The target is a thioesterase from Actinomycetes.

Target sequence: MTTATWPTIDDVSGLGTALSLVAPPEFEDGNGHVNVGHYYRLHMEAADAAFTALGFDEAYRDRTGHSVFSVEHHIRFHDESLVGDELSVHLRILGVAPKAIHGLTVVVNRSRGTIANTLEFLELHVDLTSRRTTPMPDDLTALLHDRVREHEALPWSLPLAGPMGVR

Starting minibinder: SNEIPILLRIRKRKKGVTLRIRFLYDPNDPVPESDKPYVVDTMEDFFDLVNELIEKLERGLFDDDSDIKWFLITVKD

Predicted starting complex, target first:
Amino acid sequence: MTTATWPTIDDVSGLGTALSLVAPPEFEDGNGHVNVGHYYRLHMEAADAAFTALGFDEAYRDRTGHSVFSVEHHIRFHDESLVGDELSVHLRILGVAPKAIHGLTVVVNRSRGTIANTLEFLELHVDLTSRRTTPMPDDLTALLHDRVREHEALPWSLPLAGPMGVR
Amino acid sequence: SNEIPILLRIRKRKKGVTLRIRFLYDPNDPVPESDKPYVVDTMEDFFDLVNELIEKLERGLFDDDSDIKWFLITVKD
């Protein structure tokens, strides 16, 4: 086992971009710094955008009666951002099982060249009527497994909580 | 009703905080007893409350000085 080095923002950009924005004035904590709670909201928005692009959109929910729901989040701060900084958010899919997706969203501060914070998540695929977990369709499962292979090939890692996952 | 209990743990660090959030969708999961549970109407209200709790912890505005606090927050659906 090799110890992974801390990734650069160029390394993280290899994931593609789920969301890009300039930190708006309403994110401030009164001192010009982006408030931690707004990062949580930002991570949720980025994950929603990424899963929507993968096919978990309103049409999918209407057609199947299924959706993905978060069951656990773990967020870590690494560096602060200021209002006006350029931010991007990237998704790494860490693992996939028939009913679950384990992943990580990463906020990159482009203005400062830093990894600002991360959110590790576990999502379950759920039948909205029964409220029980149910397998994802084969085509979506195959797509997600391909993404795990692509993302596992990247030669970097970020800290994880440890007990979260689909192992 | 489809109320969703949520466990939030906030850990104060030298630089910011770490959050752990668990959503207790399964009605069979035990919900821990809390001295001061919160109830909010929507997920939007939940996010606003999380922000308030983080600020309160960072400012040292809770009665004890622990660096780790957990909260039970129920979202009414």

Every structure and binding outcome here comes from computation, not from experiment.

Q: What happens with I to L at position 4, in the binder's first strand, and F to L at position 46, in its helix?

A: The mutant ranks about the same, so the starting design remains the baseline. Position 4 makes no steady target contact either way. The smaller L46 loses the packing that F46 has against target Y40, suggesting that this contact is dispensable here.

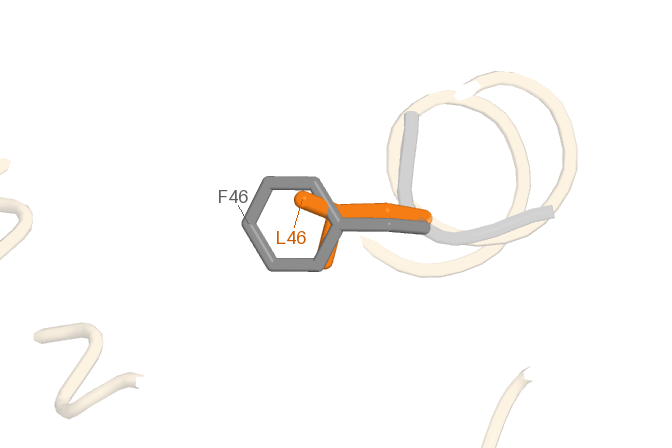
F to L at position 46, with the old binder overlaid on the new pose, the old side chain gray and the new orange; target residues, blue in close-ups, are too distant to appear. Dashes in these pictures mark polar contacts in a single prediction; some don't hold up in repeat predictions, and the text doesn't count them.

Q: How does I to V at position 21, in the second strand, fare?

A: It is predicted to improve binding and becomes the baseline. V21 keeps the packing against target Y40 and H73 and the backbone hydrogen bond to H73. With those contacts unchanged, the cause is unclear, though the shorter branched side chain may fit more easily.

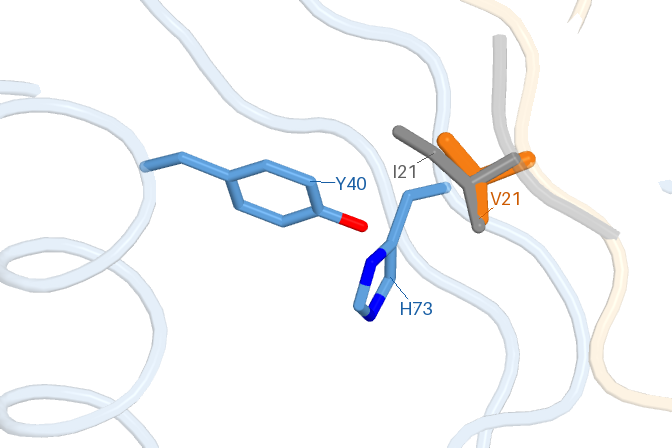
I to V at position 21, with target Y40 and H73.

Q: And V to W at position 21?

A: This mutant ranks far worse, and V21 stays. Tryptophan adds hydrogen bonds to target Y40 and H73, but binder Y25, E44 and F46 all lose packing contacts. The bulky ring probably crowds a site better suited to a small side chain.

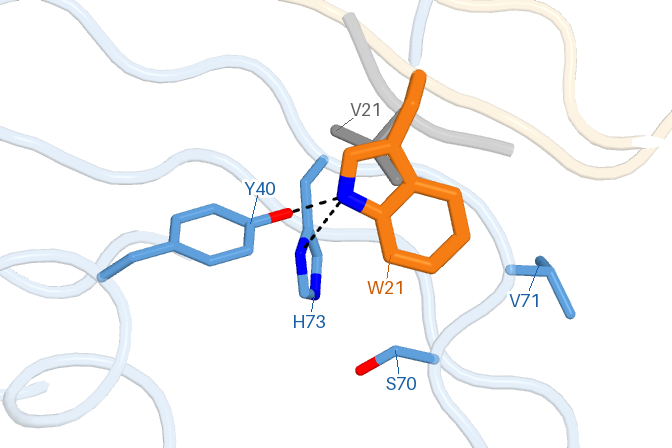
V to W at position 21, with target Y40, S70, V71 and H73.

Q: What about I to S at position 54 with E to K at position 55, both in the helix?

A: The pair is predicted to strengthen binding greatly and is carried forward. S54 only grazes target V36, against which I54 packed. K55 forms a salt bridge with target D29, where E55 had no steady contact. The new charge pairing is a plausible cause, although this mutant cannot separate the two substitutions.

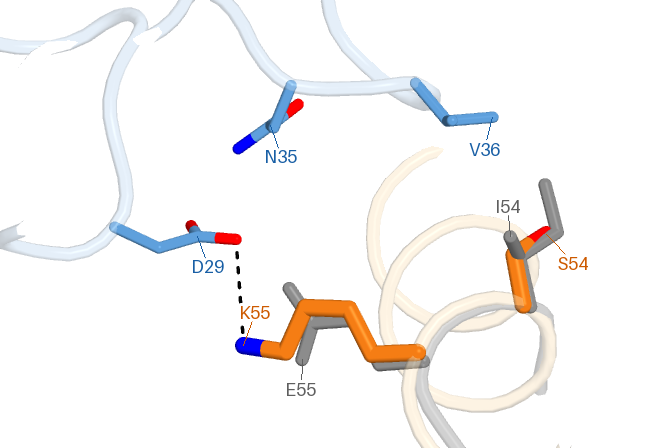
I to S at position 54 and E to K at position 55, with target D29, N35 and V36.

Q: What follows from L to P at position 19, in the second strand, with F to M at position 46?

A: The mutant is far inferior by the score and is dropped. P19 keeps a backbone hydrogen bond with target I75 but trades packing against F77 for V36. M46 still rests against target Y40. Proline lacks a backbone NH and suits paired strands poorly, making it the likelier cause.

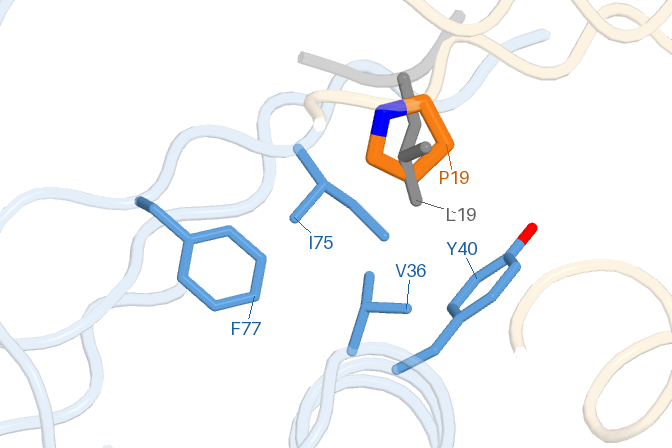
L to P at position 19, with target V36, Y40, I75 and F77.

Q: How do V to W at position 17, in the second strand, and K to E at position 55 compare with the baseline?

A: They are predicted to weaken binding, and neither is kept. W17 preserves packing against target F77 and adds a backbone hydrogen bond to it. E55 loses the salt bridge to target D29, which may outweigh anything gained along the strand.

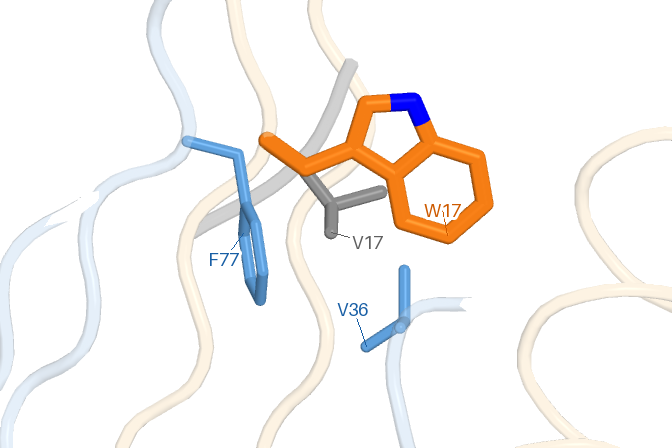
V to W at position 17, with target V36 and F77.

Q: What does D to P at position 65 do?

A: Predicted binding is essentially unchanged, and the baseline stands. Neither residue makes steady contact with the target from this binder loop, which probably explains the tolerance.

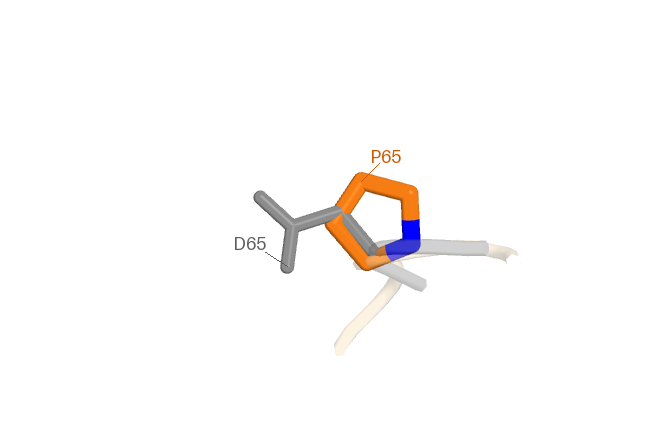
D to P at position 65, with no target residue near enough to draw.

Q: What about K to D at position 55 alone?

A: It ranks worse, so K55 stays. The salt bridge to target D29 disappears, and no other contact changes. This isolates position 55 and supports the inference that a long, positive side chain helps opposite that acidic loop residue.

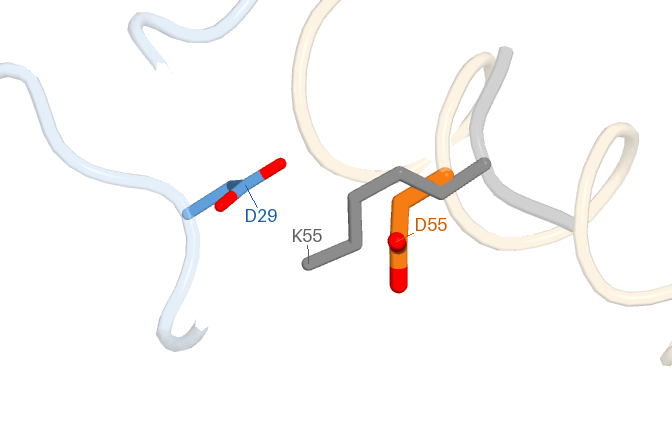
K to D at position 55, with target D29.

Q: How does the helix take K to R at position 56 with L to Q at position 57?

A: The mutant is about level by the score and is not adopted. Neither position has a steady target contact before or after. Binder E44 and D48 gain polar contacts with target R41, without evident benefit.

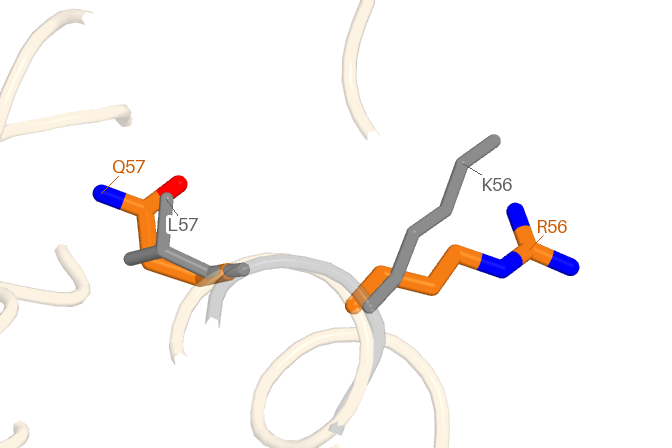
K to R at position 56 and L to Q at position 57, with no target residue in range.

Q: What comes of D to A at position 35, in a binder loop, with E to D at position 44, in the helix?

A: The mutant is superior by the score and becomes the baseline. Binder position 35 stays out of steady contact. D44 retains the salt bridge to target R41 and replaces packing with a backbone hydrogen bond, while binder D48 gains a salt bridge to the same arginine. The shorter acid may let both carboxylates engage it, but neither substitution is tested alone.

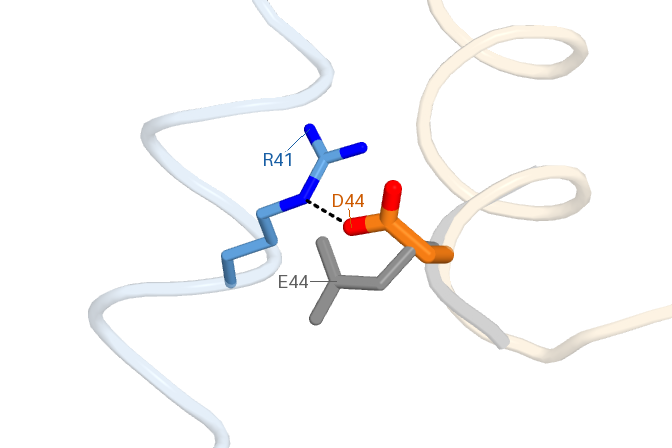
E to D at position 44, with target R41.

Q: What happens with L to Y at position 19 and Y to W at loop position 25?

A: Together they are predicted to impair binding, and the baseline holds. W25 keeps the contacts with target F69 and S70. Y19 retains target I75 and F77 and reaches V36, but binder V17 loses its packing and N51 loses a hydrogen bond. The larger rings may displace other interface residues.

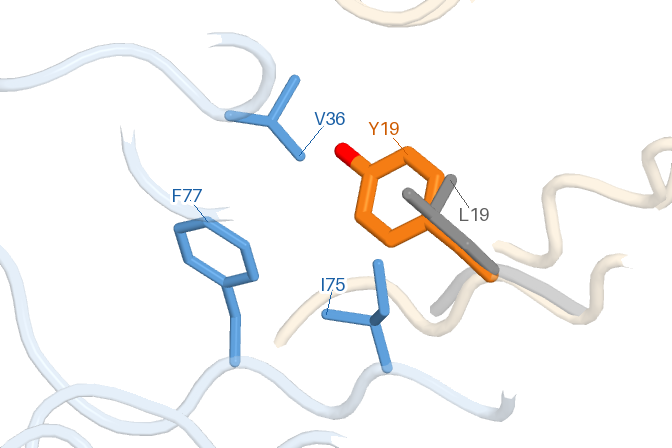
L to Y at position 19, with target V36, I75 and F77.

Q: How do D to Y at position 44 and V to F at position 50, both helical, fare?

A: They rank far worse and are discarded. F50 packs against target Y40 and I75, where V50 made only glancing contacts. Y44 lies against target R41, but the salt bridges from binder positions 44 and 48 both vanish. The added aromatic surface seems a poor exchange for that charge pairing.

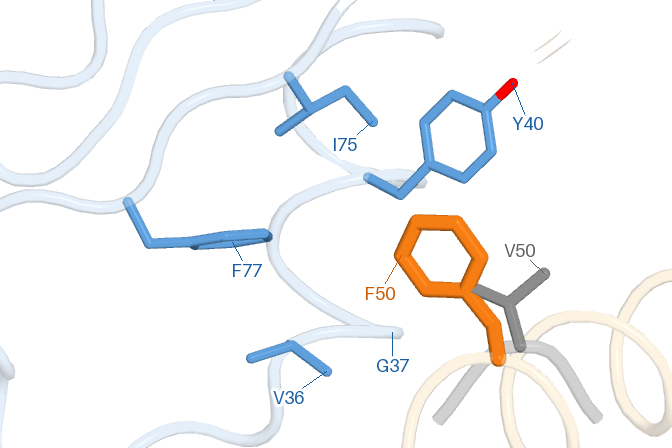
V to F at position 50, with target V36, G37, Y40, I75 and F77.

Q: What about L to K at position 19 with R to I at position 20?

A: The pair is predicted to weaken binding sharply and is not kept. In the baseline, L19 packs against target I75 and F77, and R20 forms a salt bridge with target E72. The mutant cannot be placed reliably, so its contacts are unknown. Plausibly, it puts a charge on a hydrophobic patch while removing a useful charge next door.

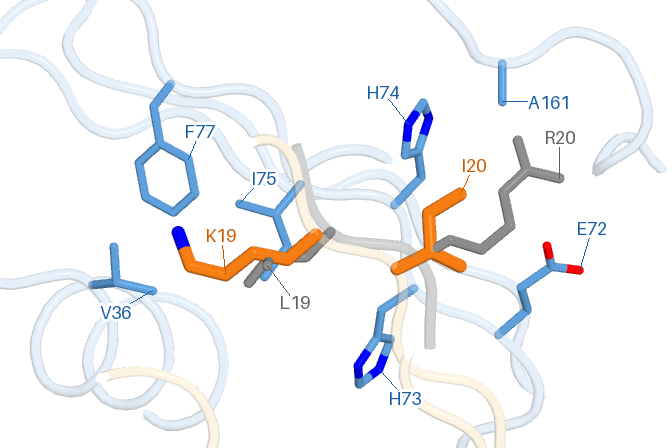
L to K at position 19 and R to I at position 20, overlaid on the baseline pose, with target residues including E72, I75 and F77.

Q: What do F to L at position 47 and N to H at position 51 do in the helix?

A: The mutant is inferior by the score, leaving the baseline in place. L47 still packs against target Y40, R41 and M44 but misses G37. H51 hydrogen-bonds to target N35, giving up the bonds N51 made to target D29 and the V36 backbone. Either loss could be responsible.

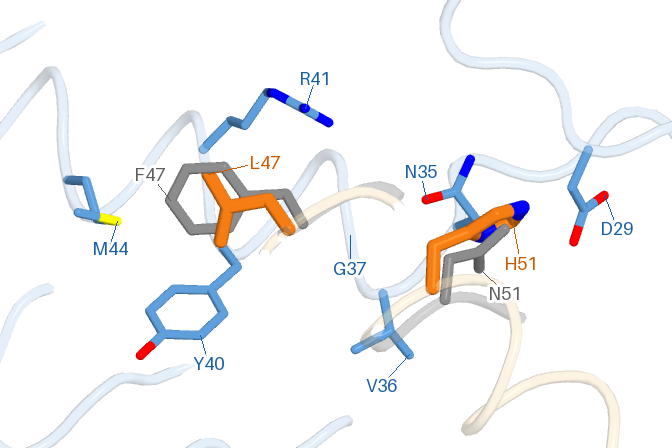
F to L at position 47 and N to H at position 51, with target D29, N35, V36, G37, Y40, R41 and M44.

Q: How does T to E at position 18, in the second strand, compare?

A: It ranks about the same, and T18 stays. Threonine packs against target R76, whereas glutamate forms a salt bridge with it and a hydrogen bond with target H74. These added contacts do not explain the flat result.

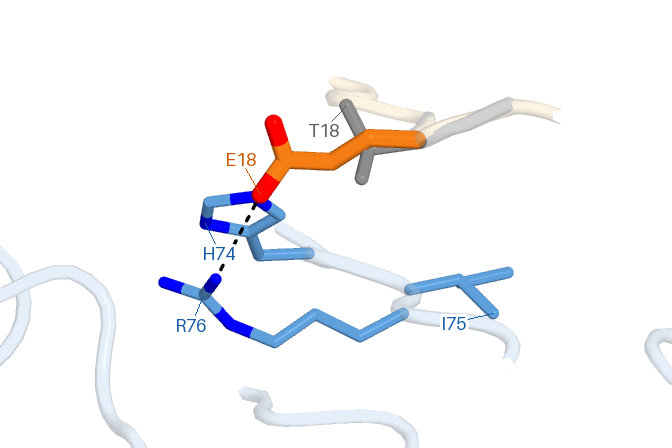
T to E at position 18, with target H74, I75 and R76.

Q: And T to S at position 18 with R to Y at position 22, on the same strand?

A: Predicted binding hardly moves, and neither is adopted. S18 loses packing against target R76, while Y22 lies against target E72 as arginine did. Binder R20 exchanges its salt bridge for packing against target H74. This face of the strand appears tolerant.

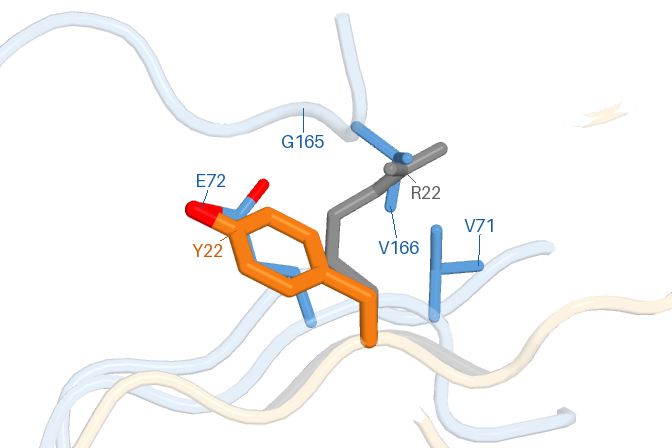
R to Y at position 22, with target V71, E72, G165 and V166.

The best design ranks far better than the start and carries V21, A35, D44, S54 and K55.

Its sequence: SNEIPILLRIRKRKKGVTLRVRFLYDPNDPVPESAKPYVVDTMDDFFDLVNELSKKLERGLFDDDSDIKWFLITVKD

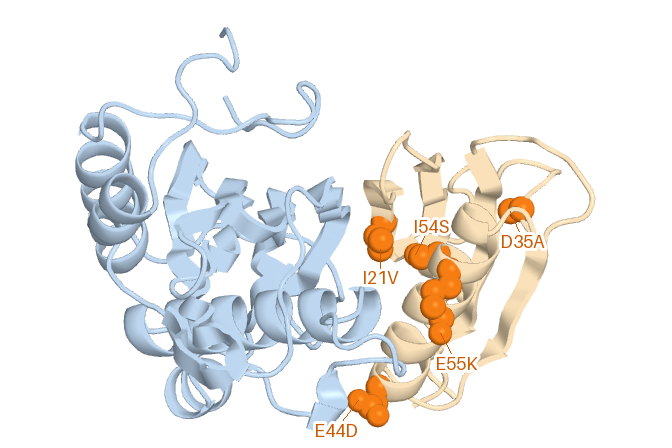
The final complex, with the target pale blue, the binder pale orange and side chains that differ from the start as orange spheres.

The predictions favor a binder strand that pairs with target V71, H73 and I75 through the backbones of binder F23, V21 and L19. Position 21 does best with compact valine, and position 19 with leucine against target I75 and F77. On the binder helix, they favor acids at 44 and 48 beside target R41, phenylalanine at 47 across the target helix, and hydrogen-bonding N51 and positive K55 near target D29. Binder positions 18, 22, 56, 57 and 65 tolerate the substitutions tried.

The predictions disfavor tryptophan at binder position 21 and an acid at 55. With less certainty, since the substitutions come in pairs, they also disfavor proline, lysine or tyrosine at 19, and aromatic rings at 44 and 50 that come at the cost of the salt bridges to target R41.